Biochemist: The target is a DDE domain-containing protein from unclassified Candidatus Bathyarchaeota: MPCSHEAVRLWVKKLGQVTVNVEAKHRRMVAVDETKVKADEWCYVWAAMDVDTREPLAVWVSWQRNILHAEAFLRRVLETCTNKPVILVDEGPWYPEALQALGLGWVHRTFGERNRVERWFRP

The starting nanobody, numbered sequentially like the target, is: QVQLVESGGGLVQAGGSLRLSCTASGRTDSIYSMAWFRQAPGKEREFLATVNWGRGRTYYMDSVKGRFTISRDKGKNTVYLQMDSLKPEDTAVYYCTALVRDYPYNTYWGQGTQVTVSS

In silico complex, binder last:
Amino acid sequence: MPCSHEAVRLWVKKLGQVTVNVEAKHRRMVAVDETKVKADEWCYVWAAMDVDTREPLAVWVSWQRNILHAEAFLRRVLETCTNKPVILVDEGPWYPEALQALGLGWVHRTFGERNRVERWFRP
Amino acid sequence: QVQLVESGGGLVQAGGSLRLSCTASGRTDSIYSMAWFRQAPGKEREFLATVNWGRGRTYYMDSVKGRFTISRDKGKNTVYLQMDSLKPEDTAVYYCTALVRDYPYNTYWGQGTQVTVSS
Repeated sequence: MPCSHEAVRLWVKKLGQVTVNVEAKHRRMVAVDETKVKADEWCYVWAAMDVDTREPLAVWVSWQRNILHAEAFLRRVLETCTNKPVILVDEGPWYPEALQALGLGWVHRTFGERNRVERWFRP
Repeated sequence: QVQLVESGGGLVQAGGSLRLSCTASGRTDSIYSMAWFRQAPGKEREFLATVNWGRGRTYYMDSVKGRFTISRDKGKNTVYLQMDSLKPEDTAVYYCTALVRDYPYNTYWGQGTQVTVSS
């Protein structure tokens, strides 16, 4: 029985529960990232966090990394914001066009700011 | 699953117009958004435009803004791309895509339709 399949499902379910009732408020900067995880097949978990409050804001799980998923995920993030925050991202090619589509400003993570999604939500 | 079928491609002279259609079948109640991409010979696939399925919000890349119009008909499960003022550099295979609320979320692609713009 593949434990990683069920562990991924439970981890994603837990993230979904934490983000279900996030109150919309003004947010200065939101960090977003995605990580590749293995269940039966490889998939991607996208997550967002308010940089100032450390509050998890949204989760998205997808079979691909592309502009469409990035745009949809960022719209989910914006539902937790009363404003358009600055988005802190890594250098994924799917981010610039999705951010432009939503009228969002962004900055790249520096070396010291590089955090992976799994590290944000480790117990 | 969602299946996508494009139509409306063809040969057209520069300055002309074409209207592409893409009809979705299968689990169409789960469509989140639809989009058009294109790929010219020897180039990477290029995102062009998207429309949100619920509210109908659209976005266009600068390369086609003002010349191309994306629209949808929810009743027919169809997305359209009206292409006006066509240029030879618009020659490409045009792909329809759908972002679907599966778990995990999924992107489906059509087989593509050729558009050729002669000078």

Structural biologist: Every structure and binding effect here is computed, not measured at the bench.

Biochemist: Asn106→Ser in the binder's CDR3: good or bad idea for binding?

Structural biologist: Bad idea; predicted binding drops. Serine keeps the hydrogen bond to target Gln64 but loses asparagine's contact with Trp63, which may explain the cost.

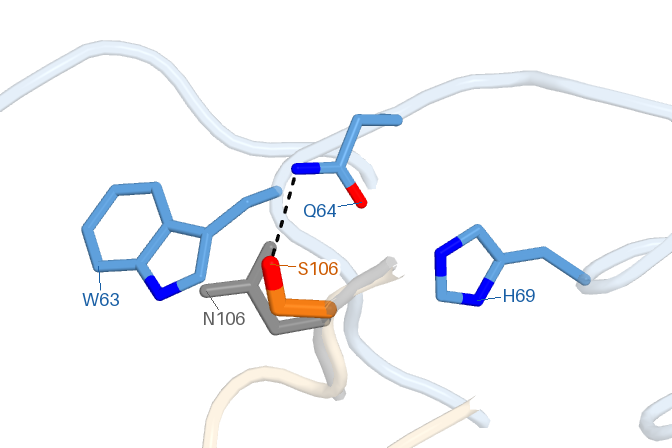
Asn106→Ser near target Trp63, Gln64 and His69, with the old side chain gray, the new one orange and target residues blue. Throughout, dashed lines are the polar contacts of just the one model drawn; the discussion ignores those that don't recur across predictions.

Biochemist: Is complex formation favoured by Tyr32→Trp, Tyr59→Gly, Thr97→Ile and Leu99→Met together?

Structural biologist: Strongly disfavoured, the model predicts. In the baseline these residues touch target Trp60, Leu68, His69, Ala72 and Ala101. The mutant has no reliable pose, so no edit can be singled out.

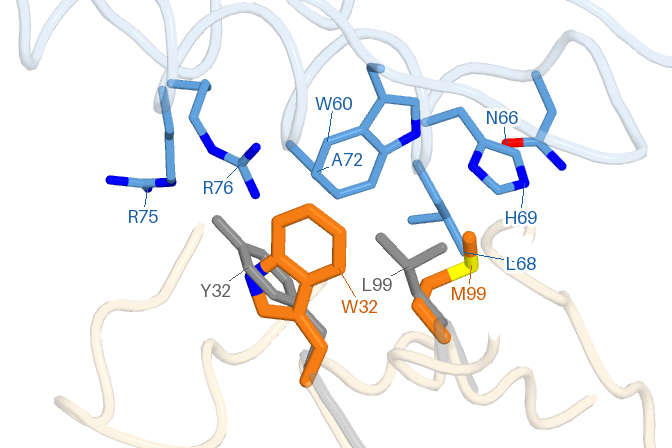
Tyr32→Trp and Leu99→Met overlaid on the baseline pose, near target Trp60, His69 and Ala72.

Biochemist: Would a mutant with Tyr32→Ile, Thr97→Val, Pro104→Thr and Asn106→Thr outcompete the baseline?

Structural biologist: No, it is predicted to lose badly. It finds no convincing placement. Replacing Tyr32 and Pro104 may disturb the fit on both sides of target Trp60.

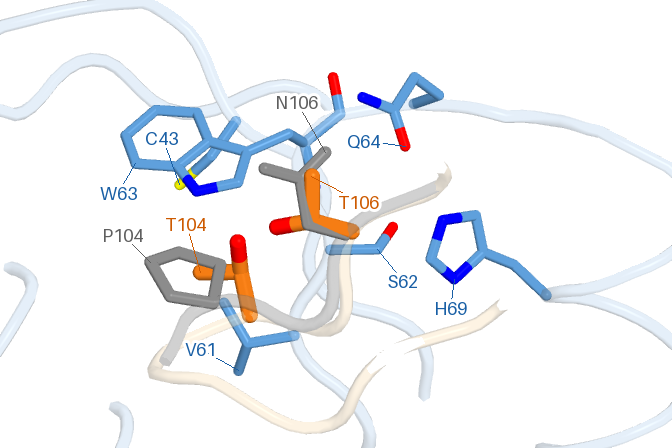
Pro104→Thr and Asn106→Thr overlaid on the baseline pose, near target Cys43, Trp63 and Gln64.

Biochemist: Is Pro104→Gly alone a predicted improvement?

Structural biologist: No, a large step backward. Proline nestles against target Cys43, Val61, Ser62 and Trp63; with glycine, the pose becomes uncertain. The ring probably supplies both packing surface and a stiff CDR3 backbone.

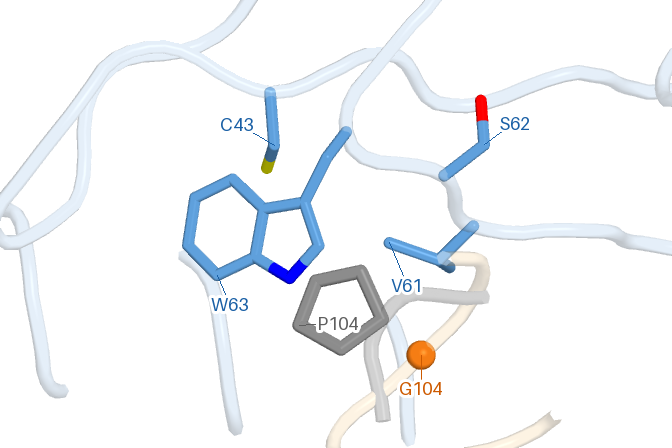
Pro104→Gly overlaid on the baseline pose, near target Cys43, Val61, Ser62 and Trp63.

Biochemist: What would you expect from Ala35→Arg, Thr50→Asn, Asn106→Thr and Thr107→Val?

Structural biologist: Expect much weaker binding, with no dependable pose. Arginine may crowd target Leu68, which Ala35 touches, and valine cannot make Thr107's side-chain hydrogen bonds to target Gln64 and Asn66.

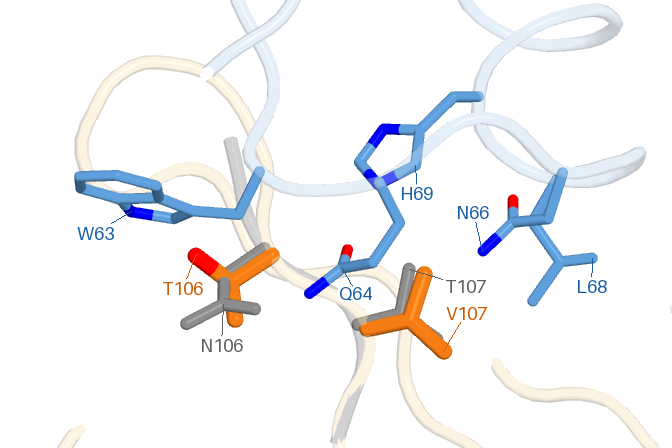
Thr107→Val and Asn106→Thr overlaid on the baseline pose, near target Gln64, Asn66 and Leu68.

Biochemist: Assume Thr97→Gln is introduced. Is binding predicted to drop?

Structural biologist: Yes, sharply. Thr97 sits against target Leu68, and the mutant cannot be placed reliably. A longer polar side chain probably fits poorly beside that leucine.

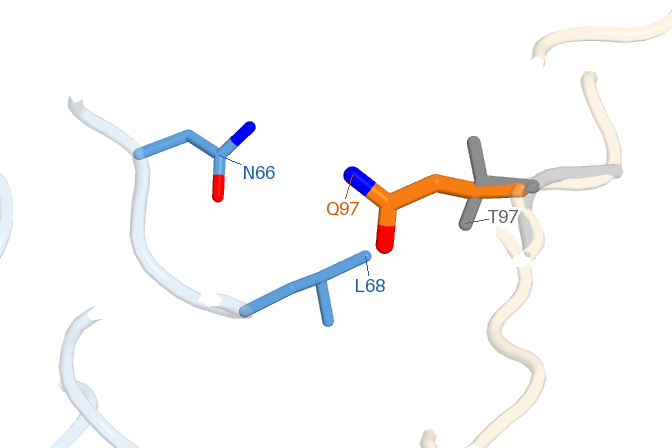
Thr97→Gln overlaid on the baseline pose, near target Asn66 and Leu68.

Biochemist: Tyr59→Asn in CDR2: good or bad idea?

Structural biologist: Good idea; predicted affinity rises, making this the baseline. Asparagine keeps tyrosine's contact with target Ala101 and adds a hydrogen bond to Glu71, which binder Thr50 now also touches. A compact polar group seems to suit this charged patch.

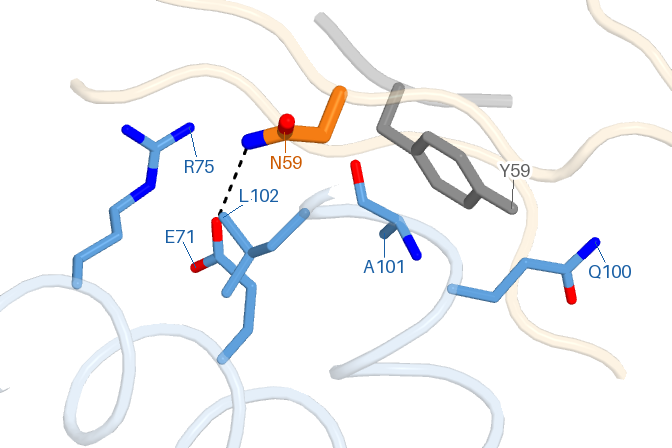
Tyr59→Asn near target Glu71, Arg75 and Ala101.

Biochemist: Do Asn52→His, Asn59→Ser, Asn106→Ser and Thr107→Asp favour the complex?

Structural biologist: Yes, in the prediction, and all four enter the baseline. Ser59 keeps its predecessor's contacts and adds a hydrogen bond to target Arg75. Asp107 hydrogen-bonds to target His69, which threonine only touched, while still holding Gln64 and Asn66. His52 makes no consistent contact. Ser106 again gives up packing against target Trp63, so the other edits may be compensating.

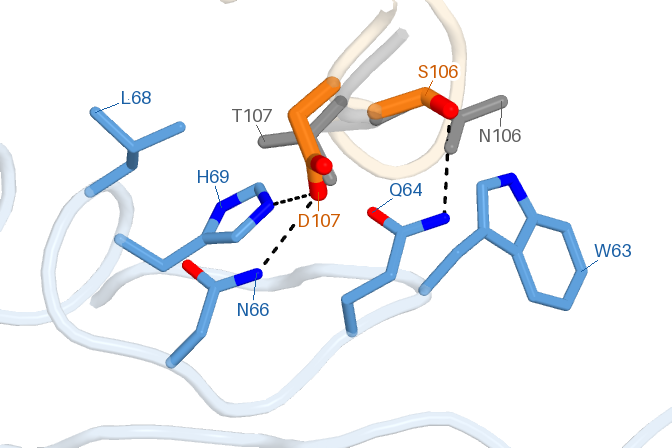
Thr107→Asp and Asn106→Ser near target Trp63, Gln64, Asn66 and His69.

Biochemist: Would His52→Leu, Ser59→Met, Pro104→Tyr and Tyr105→Val outcompete that baseline?

Structural biologist: No, the model has it losing heavily, without a settled pose. It gives up the proline, Ser59's hydrogen bonds and Tyr105's bond to target Arg76; any could matter.

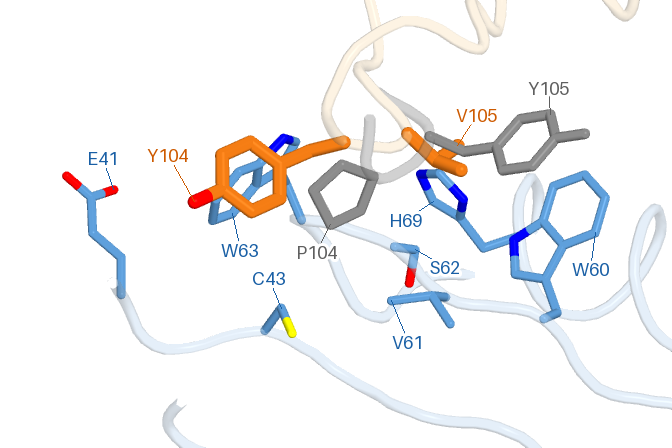
Tyr105→Val and Pro104→Tyr overlaid on the baseline pose, near target Cys43, Trp60 and Trp63.

Biochemist: Are Thr58→Gln, Tyr103→Phe, Tyr105→Phe and Asp107→Val a predicted improvement?

Structural biologist: No, a major setback, with no trustworthy pose. Phe105 and Val107 lack the polar groups that reach target Arg76, Asn66 and His69, a possible cause.

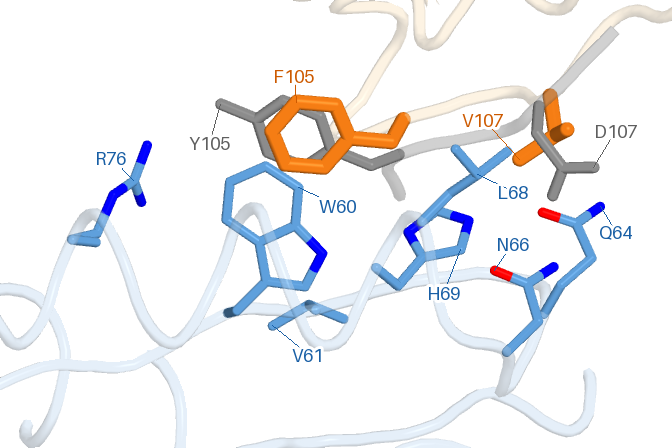
Tyr105→Phe and Asp107→Val overlaid on the baseline pose, near target Asn66, His69 and Arg76.

Biochemist: What would you expect from Arg57→Trp, Leu99→Val, Arg101→Glu and Tyr105→Ser?

Structural biologist: Expect stronger binding; this mutant becomes the baseline. Arg57 sat near target Arg75, a likely repulsion, whereas tryptophan rests against Glu79. Val99 keeps contact with target Trp60 and trades His69 for Leu68. Arg101 had no stable partner, but glutamate touches target Trp60 and forms a salt bridge with Arg76.

Ser105 loses tyrosine's bond to that arginine yet keeps the backbone pairing with target Val61 and Trp63. Binder Ser59 loses its bond to target Glu71. Better charge matching plausibly helps, though no edit is isolated.

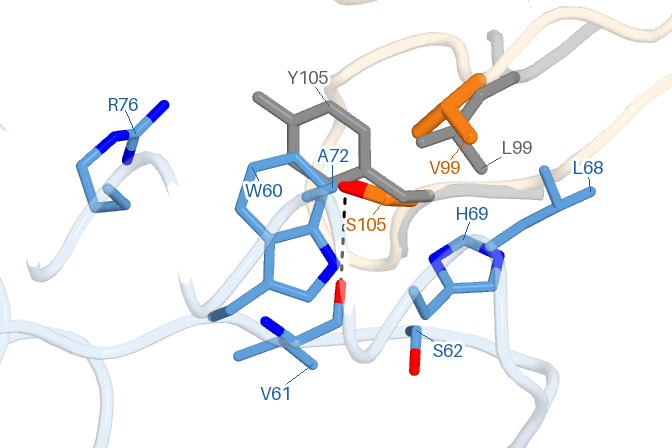
Tyr105→Ser and Leu99→Val near target Trp60, Val61, Leu68 and Arg76.

Biochemist: Assume Tyr32→Met, Ala35→Thr, Thr50→Tyr and Ser106→Ile. Is binding predicted to drop?

Structural biologist: Yes, steeply, and the pose is unresolved. Tyr32 lies against target Trp60 and Ala72 and now hydrogen-bonds to Ala72's backbone. Methionine lacks its ring and hydroxyl, while Tyr50 might crowd target Glu71.

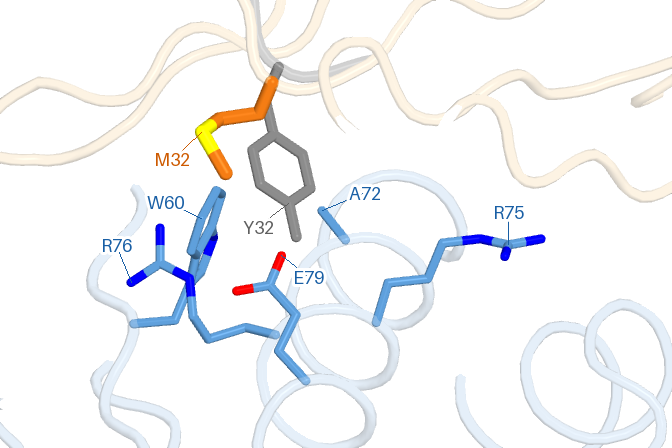
Tyr32→Met near target Trp60, Ala72 and Arg76.

Biochemist: Tyr32→Ser, Thr58→Tyr, Ser59→Gly and Thr97→Val: good or bad idea?

Structural biologist: Bad idea; predicted binding falls a long way, leaving no credible pose. Losing Tyr32's ring beside target Trp60, or Ser59's bond to target Arg75, could contribute.

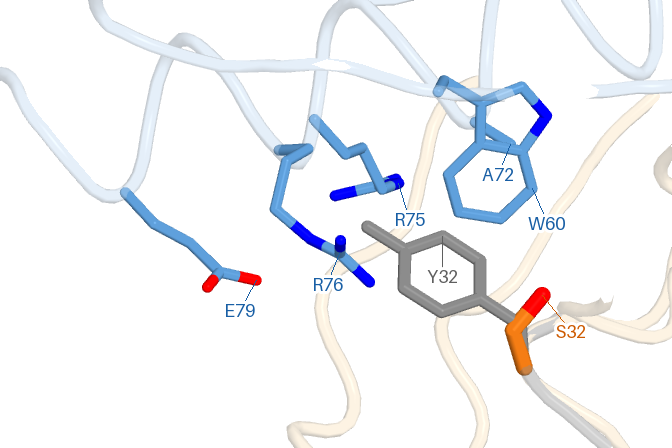
Tyr32→Ser overlaid on the baseline pose, near target Trp60 and Ala72.

Biochemist: Is the complex favoured by Ser33→Tyr, Trp57→Leu, Thr58→Val and Ser59→Phe?

Structural biologist: Disfavoured, by the prediction. Tyr33 gains contacts along the target helix from Leu68 to Arg75. However, Leu57 loses target Glu79, Val58 has no lasting partner, and Phe59 replaces the hydrogen bond to target Arg75 with packing. With gains and losses mixed, the contacts don't settle why.

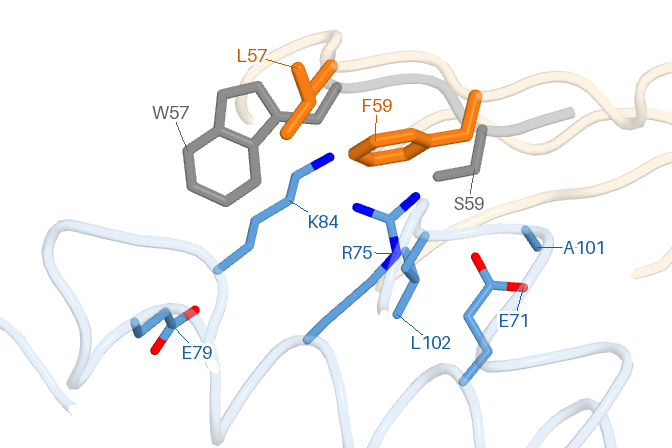
Ser59→Phe and Trp57→Leu near target Arg75, Glu79 and Ala101.

Biochemist: Would Tyr32→Phe, Glu101→Lys, Ser106→Gly and Asp107→Tyr outcompete the baseline?

Structural biologist: No, it is predicted to lose by a wide margin. Phe32 still packs but drops the bond to target Ala72. Lys101 loses the salt bridge to target Arg76, and Tyr107 the bonds to Gln64, Asn66 and His69. Gly106 changes little at the interface. The missing polar links are the likely cost.

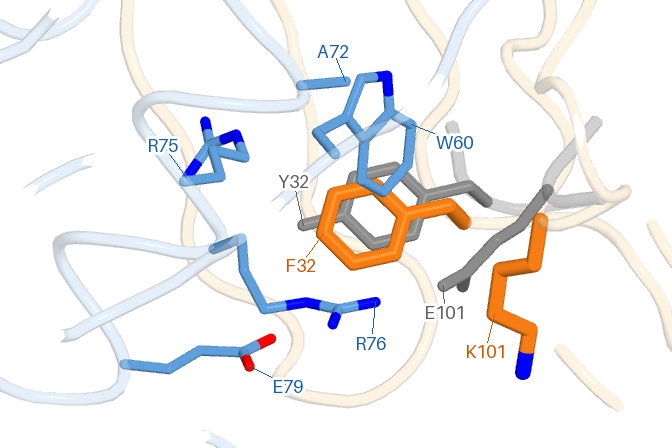
Tyr32→Phe and Glu101→Lys near target Trp60, Ala72 and Arg76.

Biochemist: Are Tyr32→Ile, Ala35→Tyr, Pro104→Trp and Ser105→Arg a predicted improvement?

Structural biologist: No, far worse, with no clear placement. Bulky replacements at 104 and 105 may disrupt CDR3's pairing with the target's Val61 to Trp63 stretch.

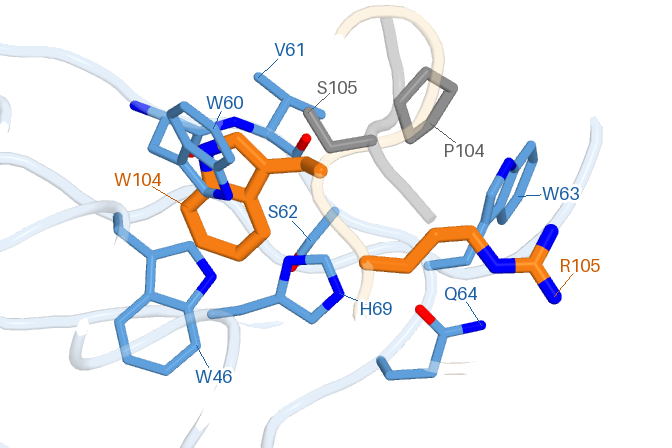
Pro104→Trp and Ser105→Arg overlaid on the baseline pose, near target Trp60, Val61 and Trp63.

Biochemist: What would you expect from Arg55→Thr?

Structural biologist: Expect roughly unchanged binding, so the baseline stays. Neither residue consistently touches the target. Binder Ser59 regains its bond to target Glu71 while binder Trp57 loses Glu79, perhaps cancelling out.

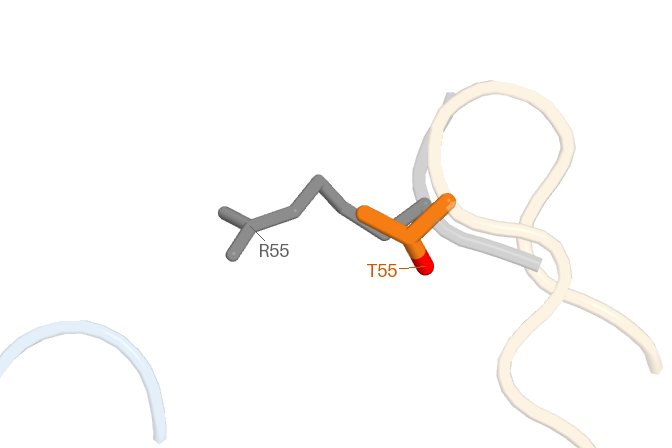
Arg55→Thr, with no target residue close enough to draw.

Biochemist: Assume Tyr32→Phe, Thr97→Ser, Pro104→Thr and Asp107→Gly. Is binding predicted to drop?

Structural biologist: Yes, greatly, and the model cannot settle on a pose. The proline goes, along with side-chain bonds to target Asn66, His69 and Ala72, so blame can't be apportioned.

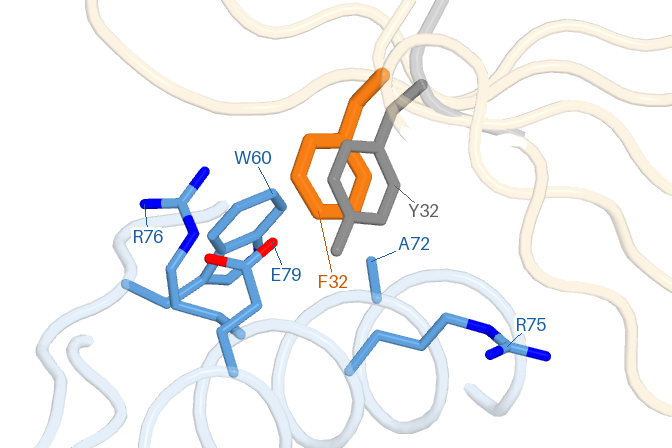
Tyr32→Phe near target Trp60, Ala72 and Arg76.

Biochemist: Which design comes out best?

Structural biologist: The one carrying Asn52→His, Arg57→Trp, Tyr59→Ser, Leu99→Val, Arg101→Glu, Tyr105→Ser, Asn106→Ser and Thr107→Asp. It is predicted to bind far better than the start, with a confidently modelled interface: QVQLVESGGGLVQAGGSLRLSCTASGRTDSIYSMAWFRQAPGKEREFLATVHWGRGWTSYMDSVKGRFTISRDKGKNTVYLQMDSLKPEDTAVYYCTAVVEDYPSSDYWGQGTQVTVSS

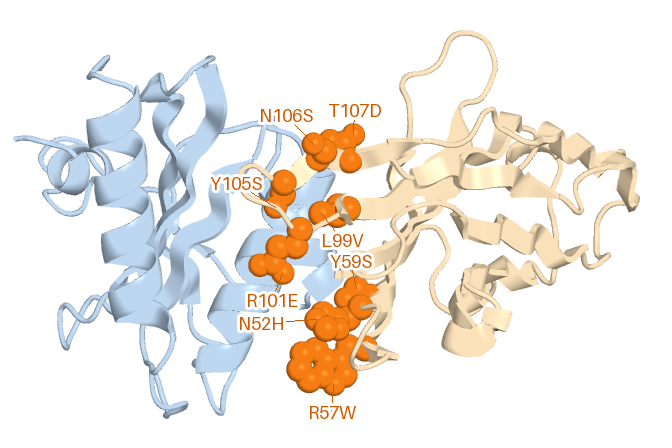
The final complex, with the target pale blue, the binder pale orange and side chains that differ from the start as orange spheres.

Biochemist: What does this target want from a binder?

Structural biologist: The predictions favour a CDR3 with proline at 104 and a backbone at 105 that pairs with target Val61 and Trp63. They favour compact residues at 97 and 99 beside target Leu68, which the framework's Phe37 and Trp109 also cover. Tyrosine at 32 suits target Trp60 and Ala72, though it is only ever replaced alongside other edits.

Around that core, they favour matched polar groups: a small hydrogen-bonding residue at 59 near target Glu71 and Arg75, glutamate at 101 facing Arg76, and aspartate at 107 for Asn66 and His69. The support for both acids, and for tryptophan at 57, comes from combined edits.

They argue against replacing Pro104 or putting a long polar residue at 97 and, more tentatively, against positive charge near target Arg75 and Arg76 or a hydrophobic residue at 107.